The target was the dimerisation domain-containing protein of a Tn5-type transposase from Gammaproteobacteria.

Target sequence: MLARECPDASCHIVFTEEEWKVAYMMAHHKKPPNKPIPLSKMLNLIAQFGGYLNRKNDGEPGPTAIWIGLQRLRNFIKAKNVYDGISI

Starting antibody Fv: VH: QVQLVQSGGGLVKPGGSLRLSCAASGFTFSDYDMSWIRQAPGKGLEWVSDINDDGSEIEYADFVKGRLTISRDNVKNSMYLHMNSLRVEDTAVYYCARIDFDAGVWGQGTLVTVSA VL: EIVMTQSPGTLSLSPGETATLSCRASQMVKYQLVAWYQQRRGQAPRLLIYGASFRHTDTPDRFRGSGSGTDFILTISRLEPEDFAVYYCQYNYSSQSTFGQGTKLEIK

The predicted pose of the binder on its target:
């Protein structure tokens, strides 16, 4: 909902640094930028985790894709925290 | 249907030039970073270059910098690899690939043969 | 530059067995940004595992990634005929992406 009304807003309004950085790393498979990405891009990534195909004629992601994507993001963060907690 | 269709390969002499094309369809091309990966005959995969979604950030492998140039046209939904000063060592199948969470979209591959 | 070294070079097994493929980084991998790809003869590679242990949407659950630091493992349980292919690991962080040299999984 918020991304539909304020697409250019920075994602840090809604998401923590950990959340948007983990989402970025899982989607792009590389180091995240130092600055938050736009909220609309963040929600597009989350929706893709939830099965949104981002096909040419698809509209914006629906609530189900976003909800599932948010659960997957939580799981990605849990996995990262277990890794970071492992003594090196 | 989501796909990447490649064209532009062929046989060329050392020092020659080619342009490889990768045409995207079935998805919002301008939302995705893109990559070129190559595979010499009988050998493994080798990363060539990445370009981000709007083309503002580009990375190259050390071995190709200066000779190969990646570009994209988000209006035409296409990515290109401009190849100059080609060497025999550049002989490979070149793949374009979409970079994403679900990184399952690859082109079919384009053979480039550099031979005297 | 990080070098990814895969072992064994070739692994000969029968359907129904379990394959264990190793990928070792020359230095510590950051953020577990290791991926595993499958390439069947005559086809483009396809992603199986990303972030060391997360399965791609279409990846069967018999494929399991594990490991951290410098040592990464792909385990394939209950091998099926279509699993006999070449497997590559990849590290992608910063300005360069590095693939391992591949492990060929062939039918005994």
């Amino acid at each position: 909902m918020l991304a539909r009304e304020c697409p250019d807003a920075s994602c840090h309004i809604v998401f923590t640094e950990e959340e948007w950085k983990v989402a970025y790393m899982m989607a792009h498979h590389k180091k995240p930028p130092n600055k938050p990405i736009p909220l609309s891009k963040m929600l597009n990534l989350i929706a893709q985790f939830g099965g949104y195909l981002n096909r040419k004629n698809d509209g914006e992601p629906g609530p189900t894709a976003i909800w599932i994507g948010l659960q997957r993001l939580r799981n990605f963060i849990k996995a990262k925290n277990v890794y970071d907690g492992i003594s090196i | 249907q989501v796909q990447l269709v490649q064209s532009g390969g062929g046989l060329v002499k050392p020092g020659g030039s080619l342009r490889l094309s990768c045409a995207a369809s079935g998805f919002t091309f301008s939302d995705y970073d893109m990559s070129w990966i190559r595979q010499a005959p009988g050998k493994g995969l080798e990363w060539v270059s990445d370009i981000n979604d709007d083309g503002s950030e580009i990375e190259y492998a050390d071995f190709v910098k200066g000779r190969l140039t990646i570009s994209r046209d988000n209006v035409k939904n296409s990515m290109y690899l401009h190849m100059n000063s080609l060497r025999v060592e550049d002989t490979a199948v070149y793949y374009c690939a979409r970079i994403d969470f679900d990184a399952g979209v690859w082109g079919q591959g384009t053979l480039v043969t550099v031979s005297a | 530059e990080i070098v990814m070294t895969q072992s064994p070079g070739t692994l000969s097994l029968s359907p129904g067995e379990t394959a264990t493929l190793s990928c070792r980084a020359s230095q510590m991998v950051k953020y577990q940004l290791v991926a595993w790809y499958q390439q069947r003869r005559g086809q483009a590679p396809r992603l199986l595992i990303y972030g060391a242990s997360f399965r791609h949407t279409d990846t069967p659950d018999r494929f399991r990634g594990s490991g951290s630091g410098t040592d990464f493992i792909l385990t394939i349980s209950r091998l099926e005929p279509e699993d006999f292919a070449v497997y590559y690991c990849q590290y992608n962080y910063s300005s360069q992406s590095t693939f391992g040299q591949g492990t060929k999984l062939e039918i005994k």

The site spanned a helix and loop from Val22 to Lys31, a stretch from Lys41 to Lys56, and a helix from Arg72 to Tyr83. Nothing was tested in the laboratory: all structures and binding effects were computed. Numbering is sequential along each chain rather than by an antibody scheme. Binder residues are marked heavy or light, and unmarked residues belong to the target. Each candidate was made from the best design so far, the working design, and compared with it.

Heavy p.Phe101Ser + light p.Phe54Arg pushed predicted binding downward. Heavy Phe101 in CDR-H3 had packed against Ala27, Phe49 and Phe76, and light Phe54 in CDR-L2 against Phe76. The candidate had no reliable pose, plausibly because a small polar side chain and a charged one could not cover this hydrophobic patch.

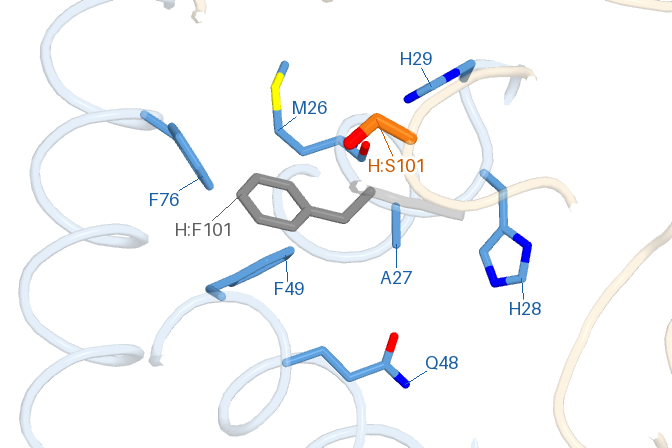
Heavy p.Phe101Ser overlaid on the earlier pose near Ala27, Phe49 and Phe76, with the old side chain gray, the new one orange and target residues blue. Only one of the repeated predictions is pictured each time, with dashes for its possible hydrogen bonds; the discussion ignores those that don't recur across predictions.

Heavy p.Asp100Gly + light p.Ser94Asp was a predicted improvement and became the working design. Heavy position 100 gave up a backbone hydrogen bond to His29 and only grazed Ala27 and His29. In CDR-L3, light Asp94 brushed Lys31, where serine had made no steady contact. A more flexible CDR-H3 or an acid near lysine could have been responsible.

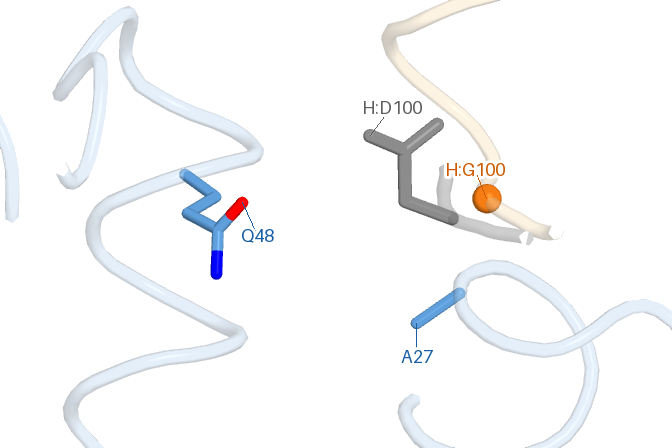
Heavy p.Asp100Gly beside Ala27 and Gln48.

What heavy p.Thr28Val + light p.Leu33Tyr + light p.Tyr50Ile did to modelled binding was essentially nothing, and the set was dropped. Heavy Val28 in CDR-H1 kept the backbone bond to Asn54 but traded a hydroxyl bond for packing. Light Tyr33 in CDR-L1 added Lys31 to its neighbours Met25, His29 and Lys30, while light framework Ile50 kept Met26 and His29 but lost Phe76. Gains and losses may have cancelled.

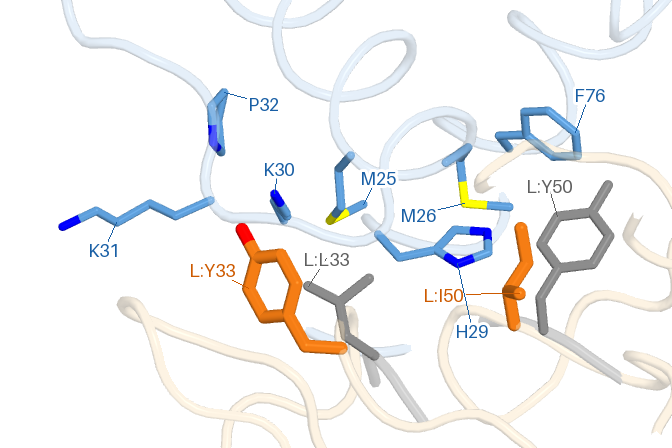
Light p.Leu33Tyr + p.Tyr50Ile among Met25, Met26, His29, Lys31 and Phe76.

Taken together, light p.Gln32Lys + p.Phe54Arg appeared to disfavor binding strongly in the model, and no dependable pose emerged. Light Gln32 had rested on Tyr83, and light Phe54 on Met26, Phe76 and Ala79. Positive charges probably suited neither that nonpolar surface nor nearby Lys80.

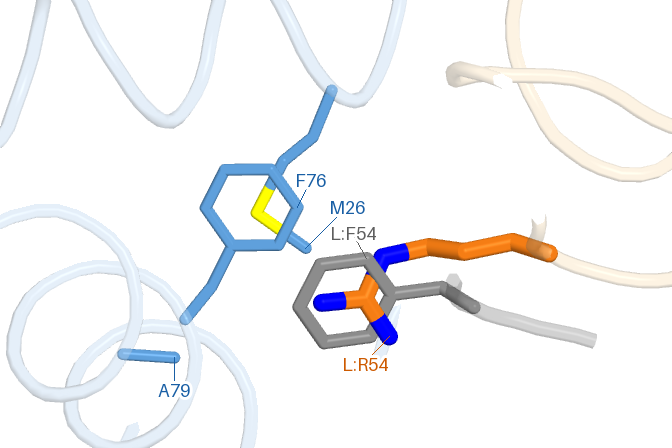
Light p.Phe54Arg with Met26, Phe76 and Ala79.

The single mutation light p.Gln32Leu outperformed the working design in predicted binding and was kept. This CDR-L1 side chain left Tyr83 to pack against Val22, Met26 and Lys80, while light Tyr31 shifted from Met25 to Ala79 and Tyr83. Leucine apparently filled a nonpolar space between the helices better than a polar amide could.

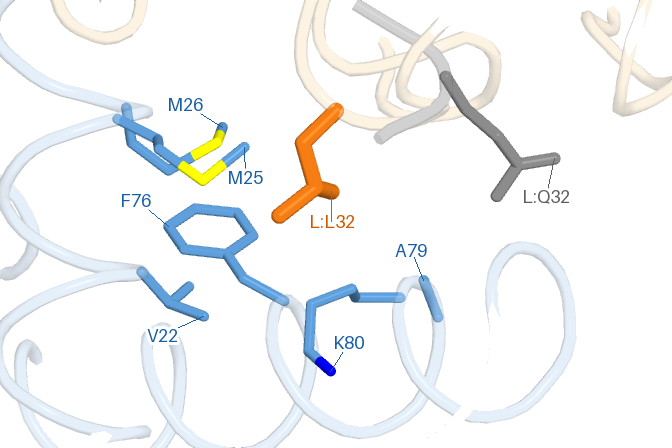
Light p.Gln32Leu near Val22, Met26 and Lys80, with the old binder overlaid on the new pose.

Light p.Tyr31Phe + p.Phe54Arg + p.Gln96Asp drove predicted binding sharply downward. Light Phe31 kept Ala79 and Tyr83 and added Lys80, but lost a backbone bond to Asp84. Light Arg54 retained Phe76 while losing Asn75 and Ala79, and light position 96 made no steady contact in either form. Arginine was the likeliest cause, given its earlier appearances, though it was not isolated.

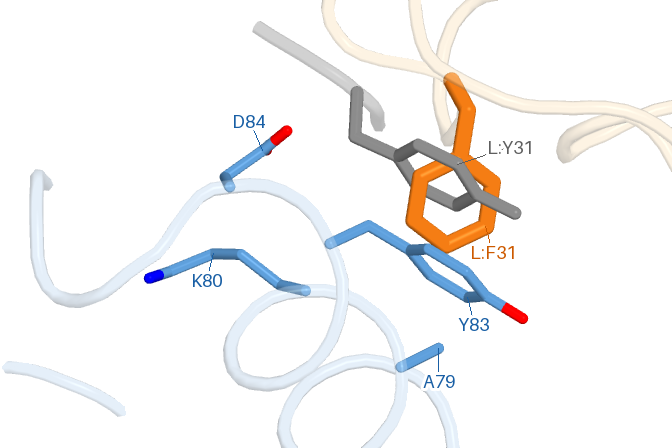
Light p.Tyr31Phe beside Ala79, Lys80, Tyr83 and Asp84.

Light p.Val29Ile + p.Tyr93Arg was a predicted regression. Light Val29 had skimmed Asp84 and light Tyr93 in CDR-L3 had lain against Lys31, but neither replacement held a contact. Heavy Glu57 also lost its salt bridge to Lys30. An aromatic ring can cradle a lysine's hydrocarbon stem, whereas arginine may have been repelled by its charge.

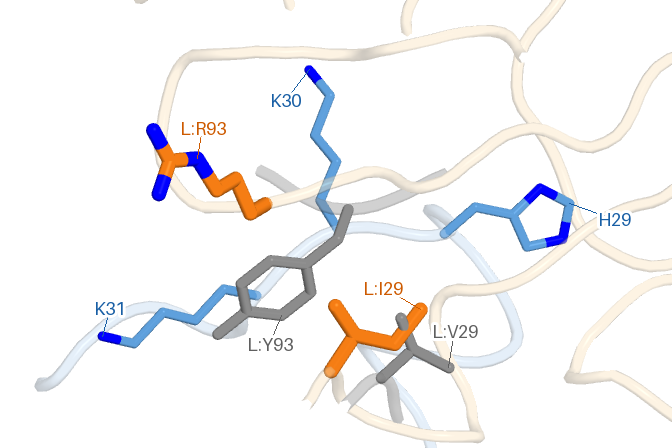
Light p.Tyr93Arg + p.Val29Ile near His29, Lys30 and Lys31.

The effect of heavy p.Gly100Arg + light p.Leu32Trp on computed binding was to reduce it. Heavy Arg100 made a backbone bond to His29, which glycine had only grazed. Light Trp32, however, exchanged Val22, Met26 and Lys80 for Tyr83, and light Tyr31 returned to Met25. This reversed the rearrangement seen with leucine, suggesting that tryptophan was too bulky for the space.

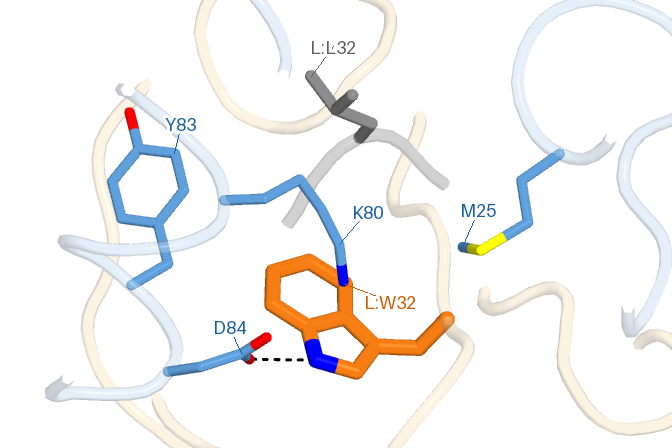
Light p.Leu32Trp near Met25, Lys80 and Tyr83, with the old binder overlaid on the new pose.

As a pair, light p.Val34Ile + p.Tyr50Ala appeared to favor binding in the model, and both were carried forward. Light position 34 had no steady target contact before or after. Light Ala50 only skimmed Met26 and His29, whereas tyrosine had packed on Met26 and Phe76. Light Phe54 gained Met26 and light Asn92 gained Lys30, so removing bulk may have let neighbours settle, although the contacts did not clearly explain the gain.

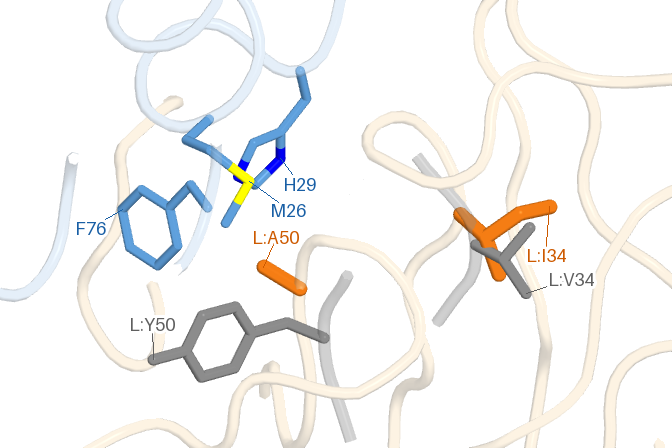
Light p.Tyr50Ala + p.Val34Ile near Met26, His29 and Phe76.

The set light p.Tyr31Val + p.Phe54Gln underperformed the working design in predicted binding. Light Val31 kept Tyr83 but lost Ala79 and the backbone bond to Asp84. Light Gln54 kept Met26 and Phe76 but lost Asn75 and Ala79. Even without added charge, removing these rings seemed to leave the helix poorly covered, despite new heavy-chain contacts.

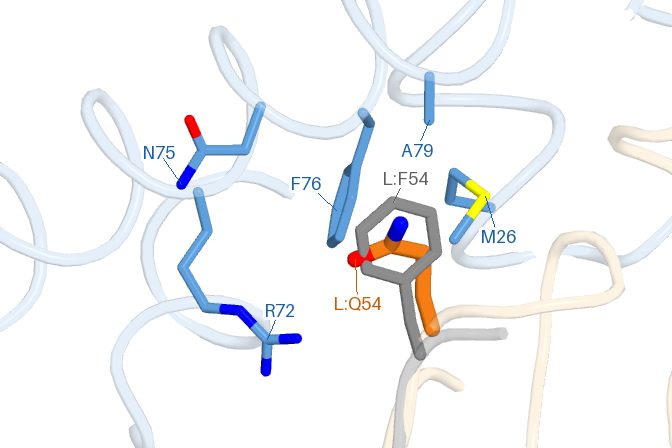
Light p.Phe54Gln with Met26, Asn75, Phe76 and Ala79.

Heavy p.Ile99Leu + light p.Phe54Arg + light p.Asn92Asp sent predicted binding steeply downward, leaving no trustworthy pose. Heavy Ile99 had packed on His28, and light Asn92 had bonded to the His29 backbone and touched Lys30. Light Phe54 had spanned Met26, Asn75, Phe76 and Ala79. Its replacement by arginine was again the main suspect, so little could be inferred about the other mutations.

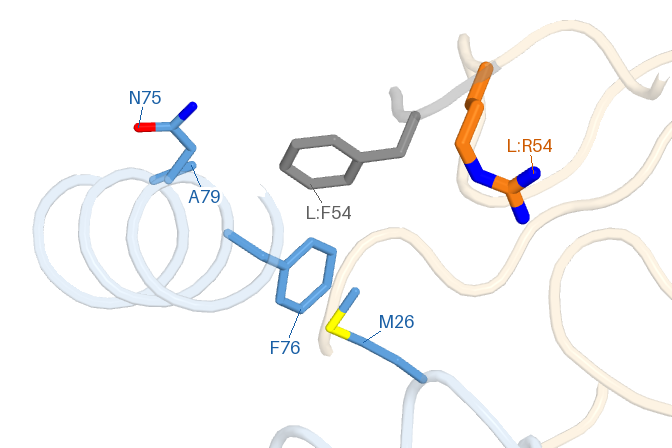
Light p.Phe54Arg beside Met26, Asn75, Phe76 and Ala79.

Heavy p.Gly100Ala represented no real change in predicted binding and was not retained. Alanine lost the backbone bond to His29 that glycine had by then formed and lightly touched Ala27 and Gln48, while heavy Phe101 and light Arg55 picked up Arg72. A methyl group seemed to fit, suggesting that glycine's flexibility was not essential.

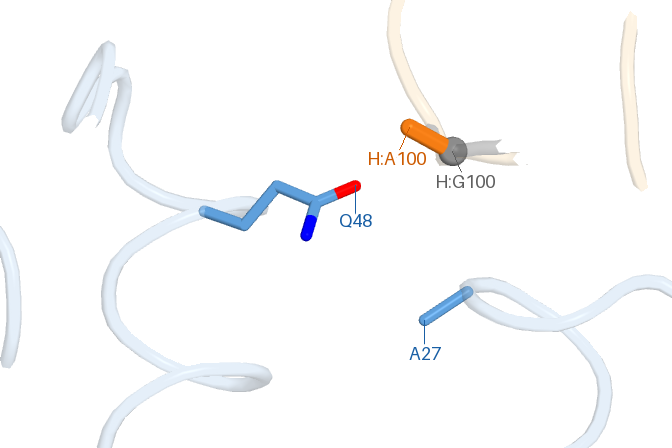
Heavy p.Gly100Ala beside Ala27 and Gln48.

What heavy p.Phe101Leu + light p.Leu33Arg did to modelled binding was reduce it greatly. Heavy Leu101 held Met26 and Phe49 but no longer reached Phe76. Light Arg33 merely grazed the region where leucine had packed on Met25, His29 and Lys30. Lost aromatic packing, a positive charge near Lys30, or both could have been responsible, and a new salt bridge from heavy Asp102 to Arg72 did not compensate.

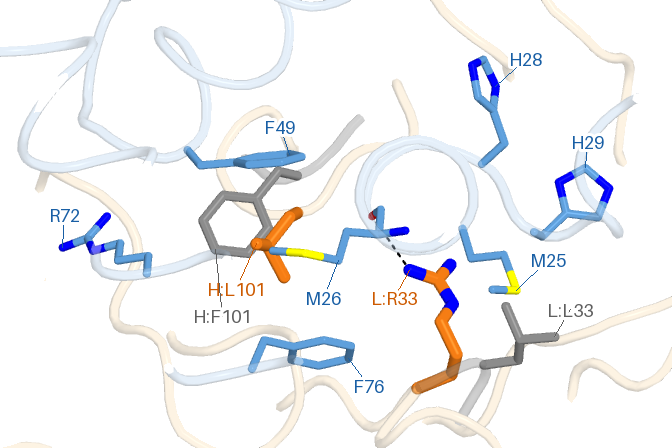
Heavy p.Phe101Leu + light p.Leu33Arg among Met25, Met26, His29, Phe49 and Phe76.

Taken together, heavy p.Gly26Ser + light p.Leu33Gly appeared to be binding-neutral in the model and were set aside. Heavy Ser26 in CDR-H1 preserved the backbone bond to Lys56. Light Gly33 lost all of leucine's contacts, but light Tyr93 gained Met25 and a backbone bond to Lys31, perhaps making up the difference. Packing at light position 33 thus looked replaceable.

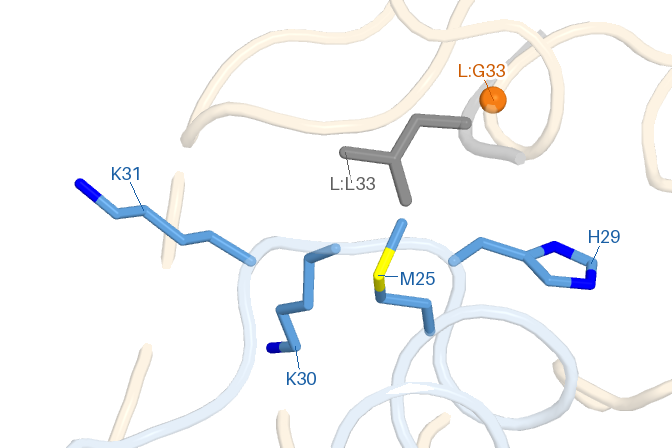
Light p.Leu33Gly near Met25, His29, Lys30 and Lys31.

The set heavy p.Thr28Lys + light p.Lys30Glu + light p.His56Ala outperformed the working design in predicted binding and replaced it. Light Lys30 in CDR-L1 had only brushed Asp84, whereas glutamate packed against Met25 and Lys80 and formed a salt bridge with the latter. Heavy position 28 still just grazed Asn54, and light position 56 still had no steady contact. The charge reversal was the most plausible contributor, though heavy Asp33 also gained a salt bridge to Lys41.

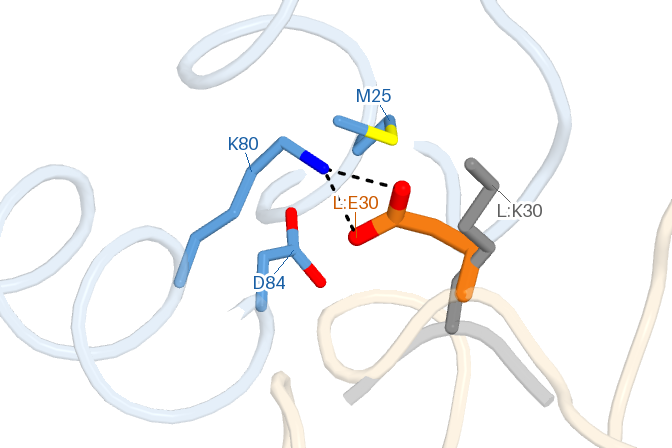
Light p.Lys30Glu with Met25, Lys80 and Asp84.

Heavy p.Lys28Arg + light p.Asp94Glu moved predicted binding downward. Heavy Arg28 gained a backbone bond to Asn54, but light Glu94 lost the salt bridge that aspartate had been making with Lys31. The salt bridges from heavy Asp33 to Lys41 and heavy Glu59 to Lys30 also disappeared. The longer acid may have been poorly placed despite its unchanged charge.

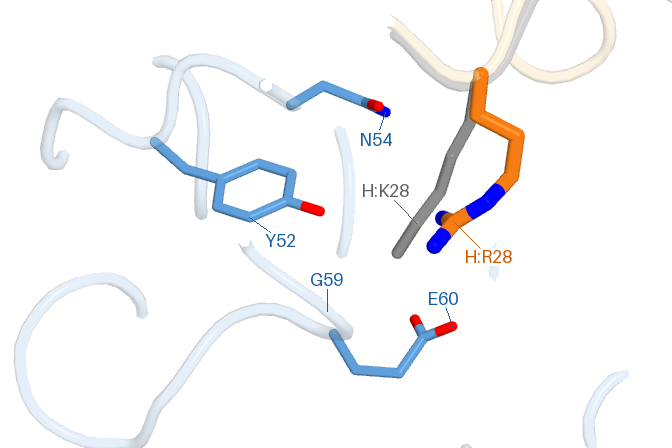
Heavy p.Lys28Arg near Tyr52, Asn54 and Glu60.

The best design overall carried heavy p.Thr28Lys + p.Asp100Gly and light p.Lys30Glu + p.Gln32Leu + p.Val34Ile + p.Tyr50Ala + p.His56Ala + p.Ser94Asp. Its predicted binding was far better than that of the starting Fv, and its interface was modelled with confidence.

Final sequence: VH: QVQLVQSGGGLVKPGGSLRLSCAASGFKFSDYDMSWIRQAPGKGLEWVSDINDDGSEIEYADFVKGRLTISRDNVKNSMYLHMNSLRVEDTAVYYCARIGFDAGVWGQGTLVTVSA VL: EIVMTQSPGTLSLSPGETATLSCRASQMVEYLLIAWYQQRRGQAPRLLIAGASFRATDTPDRFRGSGSGTDFILTISRLEPEDFAVYYCQYNYDSQSTFGQGTKLEIK

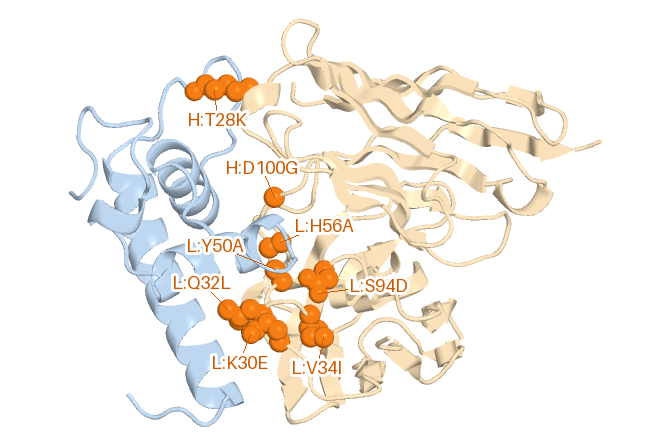
The final complex, with the target pale blue, the binder pale orange and side chains that differ from the start as orange spheres.

The predictions favored a hydrophobic centre, with phenylalanines at heavy 101 and light 54 covering Met26, Phe49, Phe76 and Ala79. Every candidate that replaced either ring fared worse, although each carried other mutations. Leucine at light 32, against Val22 and Met26, was the only gain traced to a single mutation. Tyrosines at light 31 and 93 lay against Tyr83 and Lys31, and small residues suited heavy 100 and light 50.

Around that centre, the predictions favored acids facing the target's lysines: light Glu30 at Lys80, light Asp94 at Lys31, heavy Asp50 and Glu59 at Lys30, and heavy Asp33 and Asp53 at Lys41. CDR-H1 held Asn54 and Lys56 through hydrogen bonds. The changes to avoid, judged from combined mutations, were arginine at light 54 above all, new positive charges at light 32, 33 or 93, tryptophan at light 32, and possibly a longer acid at light 94.